Target, a bacterial nucleotidyl transferase of the AbiEii/AbiGii toxin family: MRYRSAGAFRQALEERLRNQSLGTNQTLTRLRKMVAFDRFLARLAKQEPETWIIKGGFALQLRLGDRARTTKDIDVAVTESLTQEETTTRLREAASLDRRDWFEFEVGEPTEAATGAPARGLRFPIQCLLDGRSFEPFHVDVGFGDPILDTPEKITGPRILDFAGIVPATVRCYPLTTQIAEKLHAYTREYAGGPTSRARDLADIVLAASLTAFSGLKLRRAIEATFQARGTHPIPERMPEPPIRLSASYRKLARELDLPWPTVKEAGVAAADFLNPVLKNNTARKWDPAAWKWK

Starting design, an 85-residue helical minibinder: MSESDLEFIRRRAANYFANASYLVLSLLESGSEDAGDFLEELSQIDLSDFSGDGEKALKALKRLAKIFRKYLKRYWKAEEEAEER

A model of the two together, with the target as the first chain:
Amino acid sequence: MRYRSAGAFRQALEERLRNQSLGTNQTLTRLRKMVAFDRFLARLAKQEPETWIIKGGFALQLRLGDRARTTKDIDVAVTESLTQEETTTRLREAASLDRRDWFEFEVGEPTEAATGAPARGLRFPIQCLLDGRSFEPFHVDVGFGDPILDTPEKITGPRILDFAGIVPATVRCYPLTTQIAEKLHAYTREYAGGPTSRARDLADIVLAASLTAFSGLKLRRAIEATFQARGTHPIPERMPEPPIRLSASYRKLARELDLPWPTVKEAGVAAADFLNPVLKNNTARKWDPAAWKWK
Amino acid sequence: MSESDLEFIRRRAANYFANASYLVLSLLESGSEDAGDFLEELSQIDLSDFSGDGEKALKALKRLAKIFRKYLKRYWKAEEEAEER
Repeated sequence: MRYRSAGAFRQALEERLRNQSLGTNQTLTRLRKMVAFDRFLARLAKQEPETWIIKGGFALQLRLGDRARTTKDIDVAVTESLTQEETTTRLREAASLDRRDWFEFEVGEPTEAATGAPARGLRFPIQCLLDGRSFEPFHVDVGFGDPILDTPEKITGPRILDFAGIVPATVRCYPLTTQIAEKLHAYTREYAGGPTSRARDLADIVLAASLTAFSGLKLRRAIEATFQARGTHPIPERMPEPPIRLSASYRKLARELDLPWPTVKEAGVAAADFLNPVLKNNTARKWDPAAWKWK
Repeated sequence: MSESDLEFIRRRAANYFANASYLVLSLLESGSEDAGDFLEELSQIDLSDFSGDGEKALKALKRLAKIFRKYLKRYWKAEEEAEER
């Protein structure tokens, strides 16, 4: 930590974030959330590095950087068999840890959260304080959901705090196979959310497919496990064509993120090329994101 | 322990059992004896513990989760070794 007071640190940080928001497409709120999330997650990782696994939109944002949509909340899964009371206690203990970054966190009383998993989740309001004032409040959704079949990935956050001598958090994240499976389940569920939510799921699938190679077997197993655990509908035999009602929401998202698939039809074709060989349970072995095909 | 807590425990247990078949398949691909050992340890869980006393149900859930995590870690390690080859 290169700043001797919280006030000096906050002044320098706010100026840097403001300047960065003016020079890029990132809003000031997005940048503040990135900082607040990094400092909170650094506390979770210090407490017990294997207990908390990051999932959902923020886990994808860590992989995609600027190509990812803005995430408002942190979703985590608990890898141990904890009660709701034990979870609350551990989260509060982690949040109270000092990381020599001048941030302070207050964990409020949880409410129930809908997580899609069979077990109910907890939603915690988090106050993030810097120099005795609110910096960026957010929520943490804790799921007690599916066992993770593939190896969680360690991801180091962006180096947004290097100027202050703060090392970014390294966290364990849901495997991309599980994230794709969850997005496919949400996307294919009848009446599961509106056009904006479904457009986001479609975009997230094709962006995830652009990141890395995949084992077809591991992706199929993640899809089977996710659909079995949630139990709302069967695995589709093919990726459905995007409904026309998604077009406006998807186009807006594609423009905001400068996506390689500017229309919902193009994204739908890309998603089908990626998923259909796995959904038909044929000999899809290894995904090549550069060639956009299975080998 | 409340009725709400007991239902929460039962739902988590059901989720572990629902995914046991997928872990068995994954273990079969990674090693010859891990799938059998996993099923044997699972068989030691007394399912009636989830029907009654919330303290028994919680203890059974923690044991179930520990067994599942043990064999999931073995699968992860075997997959990492296979990818290095």

The site on the target took in the loop around T79, E80 and S81, the loop from A117 to R120, and the stretch from F144 to K154. Around these lay E50, E86, R172 and a helical segment from E224 to R230. All structures and binding changes described here were computed, and none was observed in an experiment. The starting design, which could not be placed reliably on the target, served as the first baseline.

## Variant 1: positions 61 and 68

In simulations of the complex, the variant with L to Y at position 61 and F to M at position 68 was predicted to bind about as favorably as the baseline. Both swaps were in the binder's fourth helix. Neither design settled into a dependable pose, so there were no contacts to compare, and the swaps were dropped.

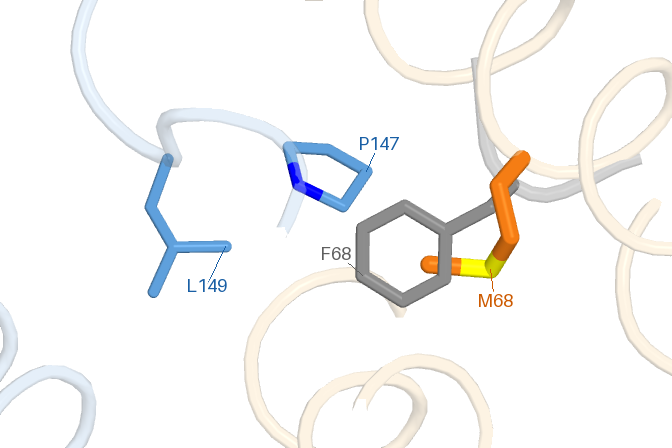
F to M at position 68 near target P147 and L149, with the old side chain gray, the new one orange and target residues blue. Dashes in these pictures mark polar contacts in a single prediction; the discussion ignores those that don't recur across predictions.

## Variant 2: positions 25 and 80

With L to A at position 25 and E to W at position 80, the binder was predicted to hold the target more firmly. A defined pose appeared. Binder W80, in the fourth helix, lay against target E50, T151, P152 and R172 and hydrogen-bonded to the P152 backbone. An indole suits such a spot, offering a broad face to proline and arginine and an NH to a carbonyl. Binder A25, in the first helix, only grazed target R221. The contacts pointed to the tryptophan, though the swaps were not separated. Both entered the baseline.

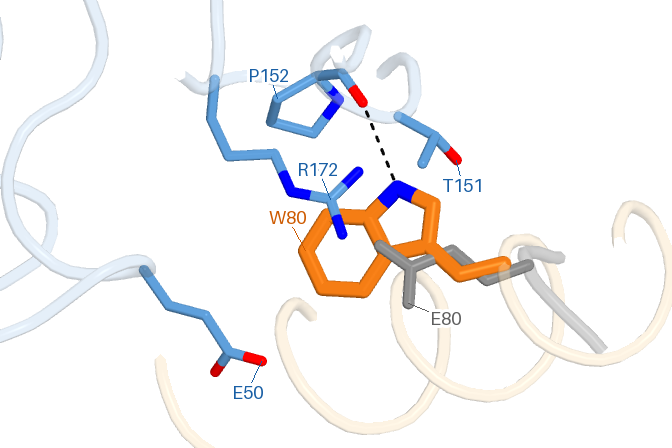
E to W at position 80 among target E50, T151, P152 and R172, with the old binder laid onto the new pose.

## Variant 3: position 80

The predicted effect of W to R at position 80 was much weaker binding. The defined pose vanished with this single swap, showing how much it depended on binder W80. Arginine presumably could not replace the ring's fit against target P152, and it would bring a positive charge near target R172. W80 stayed.

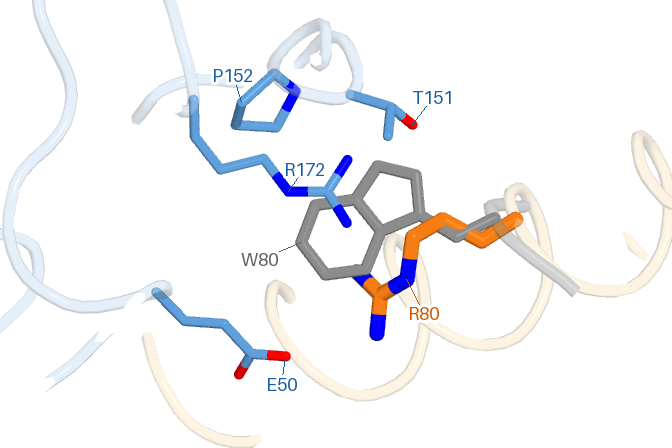
W to R at position 80 near target E50, T151, P152 and R172, with the variant laid onto the earlier pose.

## Variant 4: positions 29 and 76

Predicted affinity after E to N at position 29 and W to M at position 76 was sharply reduced. Binder E29, in the first helix, had formed a salt bridge with target R221. Binder W76, a turn from W80, had nestled among target T79, I148, T151 and P152 and hydrogen-bonded to the I148 backbone. Asparagine lacks the charge and methionine lacks the ring and its NH, so either swap could have cost the variant its reliable pose. Neither was kept.

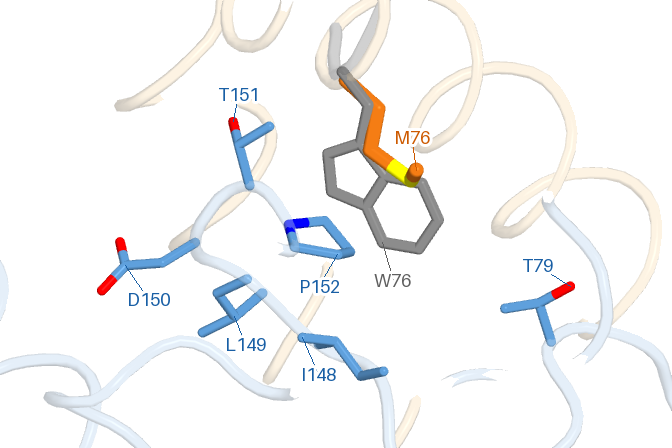
W to M at position 76 near target T79 and I148 to P152, with the variant laid onto the earlier pose.

## Variant 5: positions 26 and 69

Swapping S to L at position 26 and R to S at position 69 strengthened modelled binding. Binder S26 had only brushed target R221, whereas L26 made a nonpolar contact with target L149. In the fourth helix, S69 kept the hydrogen bond to target T79 but gave up the arginine's salt bridge with target E80.

Elsewhere, binder A65 came against target E80 and binder R11 bonded to the target R230 backbone, while binder K73 lost its salt bridge with target E50. The smaller residue at 69 may have let the helix sit closer, but the leucine could also have contributed. Both were carried forward.

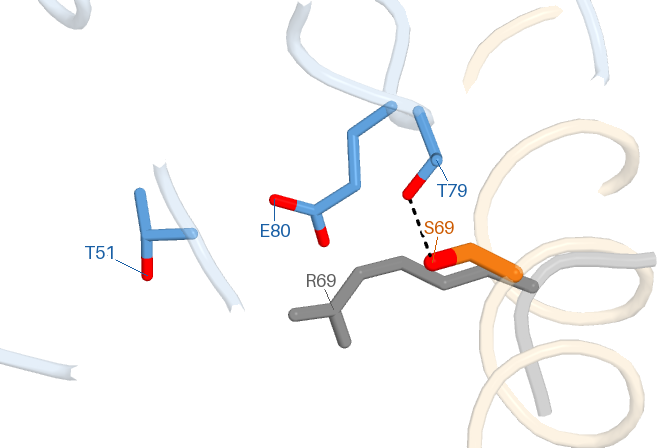
R to S at position 69 beside target T51, T79 and E80.

## Variant 6: positions 4 and 26

Once S to Y at position 4 and L to Y at position 26 were made, the computed interaction was undermined. Binder Y26 still met target L149, reached R221 and hydrogen-bonded to D150. At the start of the same helix, however, Y4 lost the backbone hydrogen bond that S4 had made to target R120. Binder D5 and F8 also let go of R120, and binder I9 left target P118. Those losses seemed to outweigh the gains, and the baseline stood.

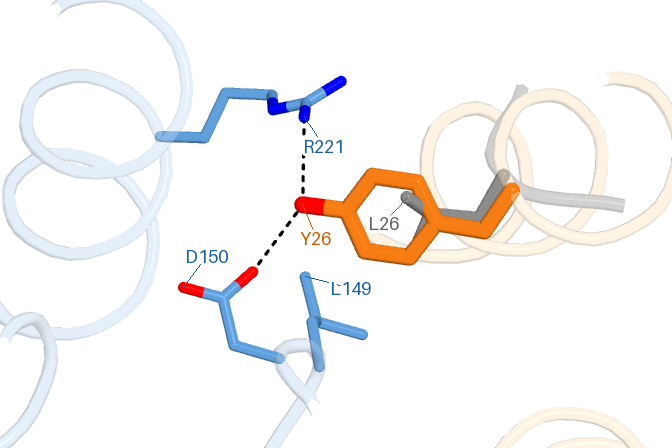
L to Y at position 26 beside target L149, D150 and R221.

## Variant 7: positions 1 and 29

In simulations, the variant with M to E at position 1 and E to Y at position 29 was predicted to bind far less favorably than the baseline. Binder M1 had only skimmed target G116, while binder E29 had paired with target R221. Neither replacement found a lasting contact, and binder S4 and D5 again lost target R120. Polar links had thus gone from both ends of the first helix, a plausible cause of the drop. The swaps were discarded.

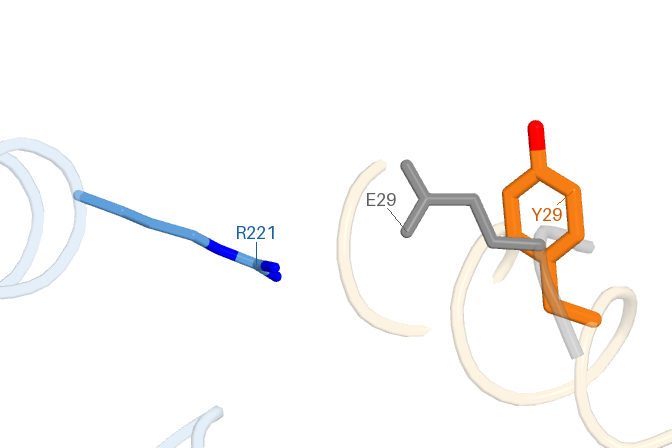
E to Y at position 29 near target R221.

## Variant 8: positions 12 and 29

With R to Q at position 12 and E to A at position 29, the binder was predicted to hold the target less firmly. Binder R12, in the first helix, had hydrogen-bonded to target S81 and rested on G145. The shorter Q12 turned to target A229 and its backbone, and A29 could not pair with target R221. The pose shifted, and binder S4, D5 and F8 lost target R120. The blame could not be divided between the swaps, and neither was retained.

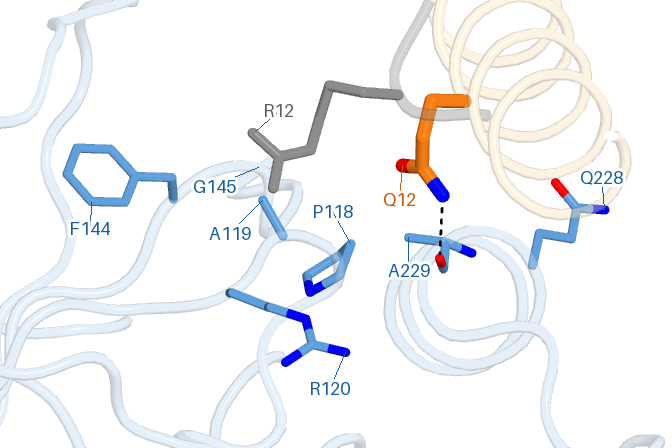
R to Q at position 12 among target P118 to R120, F144, G145, Q228 and A229.

## Variant 9: positions 61 and 62

The expected effect of L to A at position 61 and K to P at position 62 was neither stronger nor weaker binding. Binder A61 lost the leucine's contacts with target S81 and P118. Binder P62 gave up the lysine's salt bridge with target E86, and proline usually strains a helix. New contacts, including a salt bridge from binder R12 to target D146, may have compensated. The baseline was unchanged.

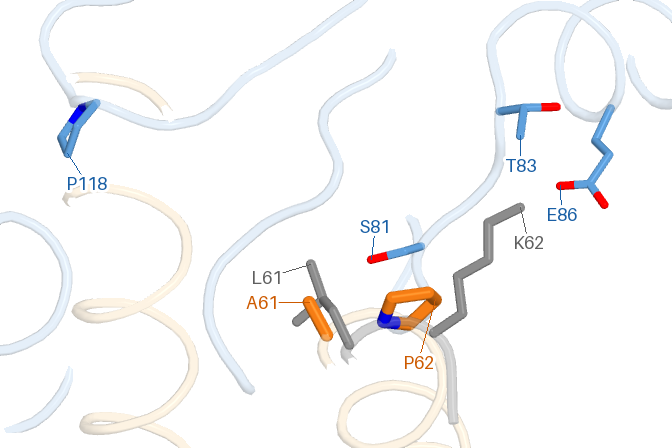
L to A at position 61 and K to P at position 62 near target S81, T83, E86 and P118.

## Variant 10: positions 4 and 79

Computed affinity after S to Y at position 4 and E to L at position 79 was greatly reduced, and no trustworthy pose remained. Binder S4 had bonded to target R120, and binder E79, next to W80, had leaned on target T151. Y4 had now appeared in two variants predicted to be weaker, which cast suspicion on it, though it was never tested alone. Both swaps were set aside.

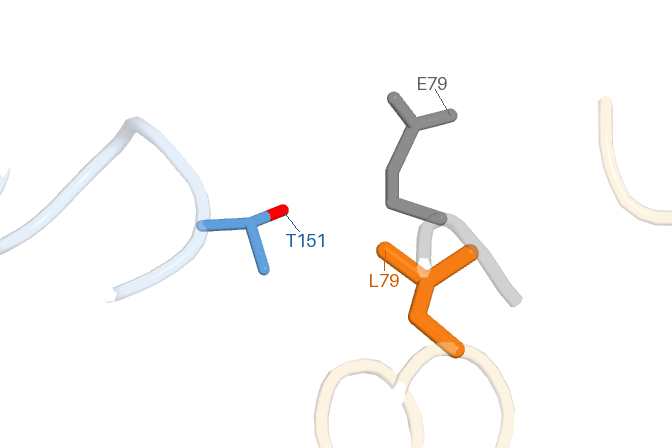
E to L at position 79 near target T151.

## Variant 11: position 49

Swapping D to A at position 49 left predicted binding essentially unchanged. This position in the binder's third helix had no persistent contact with the target as either residue, which probably explained the indifference. D49 stayed.

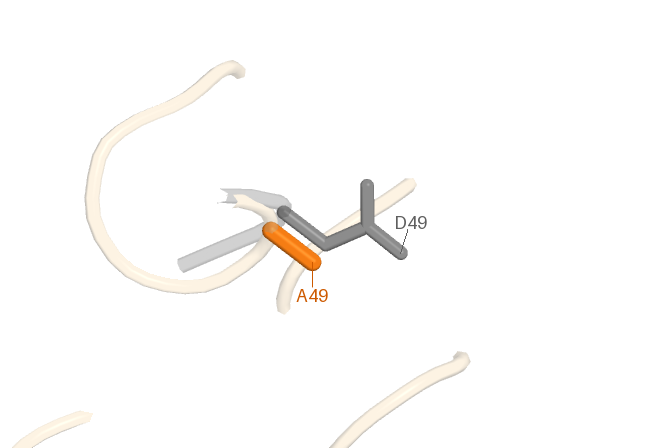
D to A at position 49, with no target residue close enough to be drawn.

## Variant 12: position 65

Once A to S at position 65 was made, the modelled interaction was greatly strengthened. Binder A65, in the fourth helix, had sat against target E80 and S81. Serine kept that fit and added a hydrogen bond to the S81 backbone. A turn along, binder S69 gained hydrogen bonds to the backbone of target T79 and E80. Binder N19 also reached target L149, while binder R11 released target R230. A small hydroxyl seemed well suited to this close approach, satisfying exposed loop backbone with little added bulk. S65 joined the baseline.

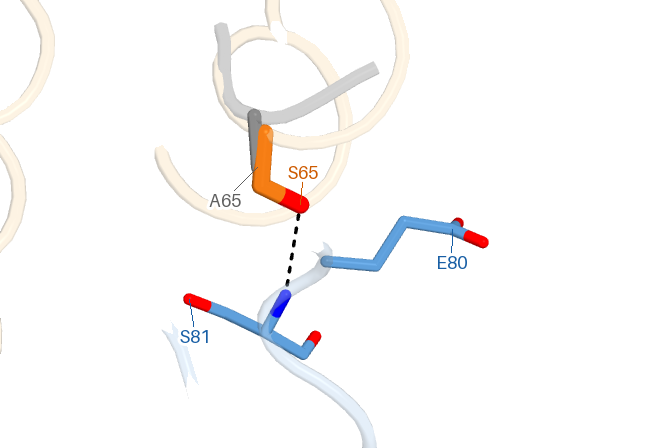
A to S at position 65 beside target E80 and S81.

## Variant 13: positions 15 and 19

In simulations, the variant with N to Q at position 15 and N to L at position 19 was predicted to bind less favorably than the baseline. In the first helix, binder Q15 hydrogen-bonded to the backbone of target A229, a residue that N15 had simply touched. Binder L19 kept target P147 but traded L149 for A225. Binder L58 lost target A117, and binder S69 lost its bonds to the target backbone, suggesting a change in how the helices were seated. Neither swap was kept.

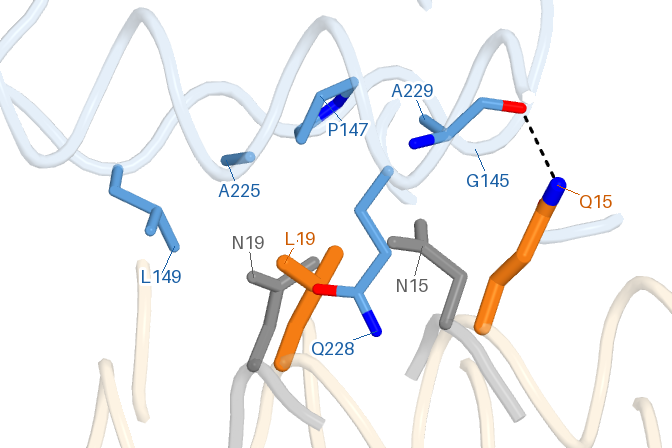
N to Q at position 15 and N to L at position 19 near target G145, P147, L149, A225, Q228 and A229.

## Variant 14: position 69

With S to K at position 69, the binder was predicted to hold the target far less firmly. Binder K69 gained a salt bridge with target E80, but lost all of the serine's hydrogen bonds to T79 and E80 and came near the like charge of target R90. Further along the helix, binder W76 left target I53 and binder K77 left target E50. As with the earlier arginine, a long positive side chain seemed a poorer fit here than serine, even with a salt bridge. S69 stayed.

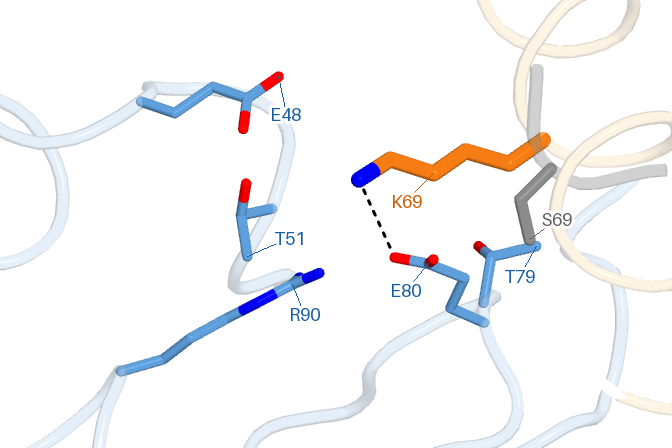
S to K at position 69 among target E48, T51, T79, E80 and R90.

## Variant 15: positions 15 and 72

The predicted effect of N to Q at position 15 and L to I at position 72 was little change in binding. Binder Q15 lightly touched target G145 and A229, and I72, in the fourth helix, rested on target T79 as the leucine had. Binder S69 again lost its backbone bonds, so that loss alone did not account for weaker predictions. The apparent tolerance of Q15 made L19 the likelier problem in variant 13. The baseline was retained.

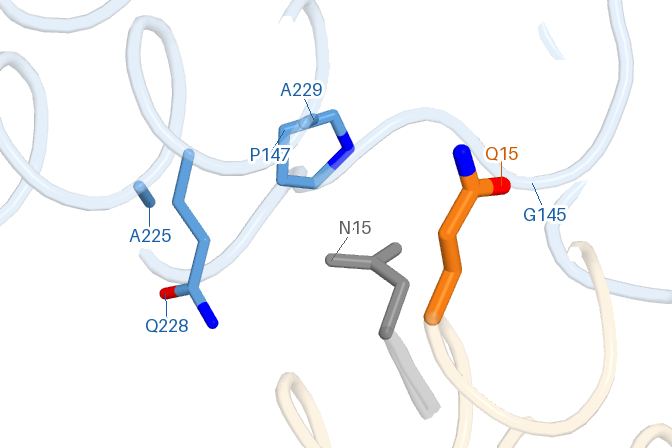
N to Q at position 15 near target G145, P147, A225, Q228 and A229.

## Variant 16: position 16

Predicted affinity after Y to M at position 16 was reduced. Binder Y16 had reached from the first helix to hydrogen-bond with the target backbone at T79 and S81 and with the S81 side chain. Methionine preserved only the contact with target G145, and binder L58 and S69 lost contacts too. The tyrosine hydroxyl probably helped secure the same loop that binder S65 and S69 engaged. Y16 stayed.

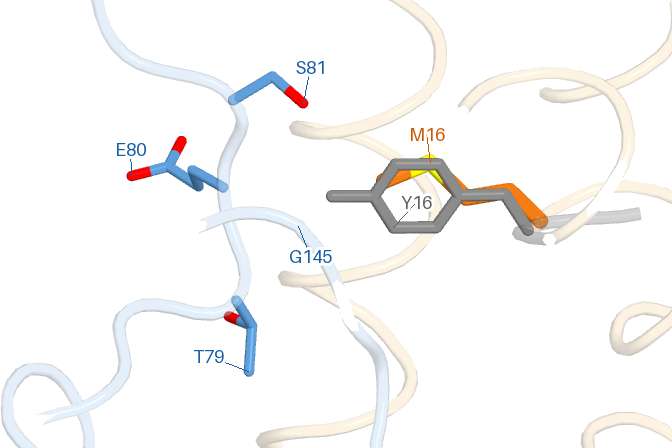
Y to M at position 16 beside target T79, E80, S81 and G145.

## Variant 17: positions 15 and 72

Swapping N to M at position 15 and L to N at position 72 severely weakened predicted binding. Binder N15 had lain against target A229 and binder L72 against target T79, but the variant could not be placed with confidence. Each position had tolerated a similar residue, whereas these swaps reversed the polarity of both. Either could have been responsible, and both were dropped.

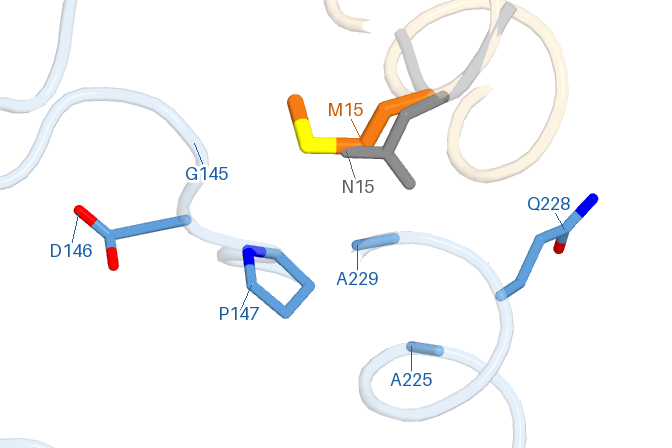
N to M at position 15 near target G145 to P147, A225, Q228 and A229.

## The resulting design

The best design was variant 12, which had a confidently modelled interface and was predicted to bind far better than the start. It carried L to A at position 25, S to L at position 26, A to S at position 65, R to S at position 69 and E to W at position 80.

Final sequence: MSESDLEFIRRRAANYFANASYLVALLLESGSEDAGDFLEELSQIDLSDFSGDGEKALKALKRLSKIFSKYLKRYWKAEWEAEER

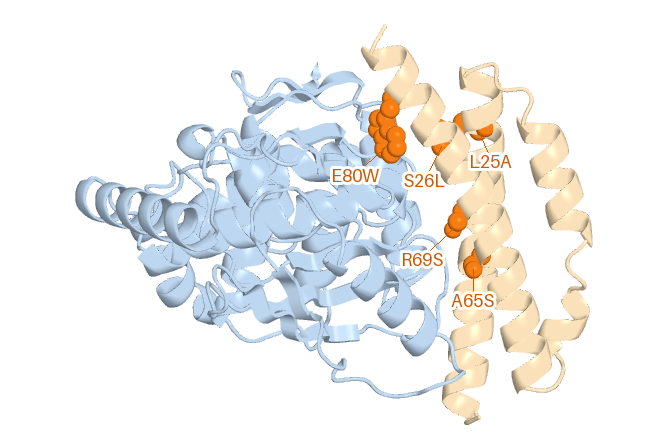
The whole final complex, with the target pale blue, the binder pale orange and the side chains that differ from the start as orange spheres.

## What the target wanted

The predictions favored a binder that engaged the target through its first and fourth helices. Tryptophan at binder position 80 anchored it against target T151, P152 and R172, with binder W76 covering the neighboring patch around target I148. The target loop from T79 to S81 called for hydroxyl groups: small serines at binder positions 65 and 69 and a far-reaching tyrosine at 16. Single swaps supported the choices at 16, 65, 69 and 80.

Paired swaps gave softer support for keeping binder S4 and D5 at target R120, a long arginine at 12, asparagine at 19, an amide at 15 and an aliphatic residue at 72. Every variant that replaced binder E29 was predicted to be weaker, although each carried another swap and E29 was not among the final contacts. Binder positions 49, 61 and 62 appeared more forgiving.

The predictions argued against long positive side chains at binder positions 69 and 80, against losing the hydroxyl at 16, and more tentatively against tyrosine at 4 or methionine at 76. At this site they favored a close fit and hydrogen bonds to the target backbone over an extra salt bridge.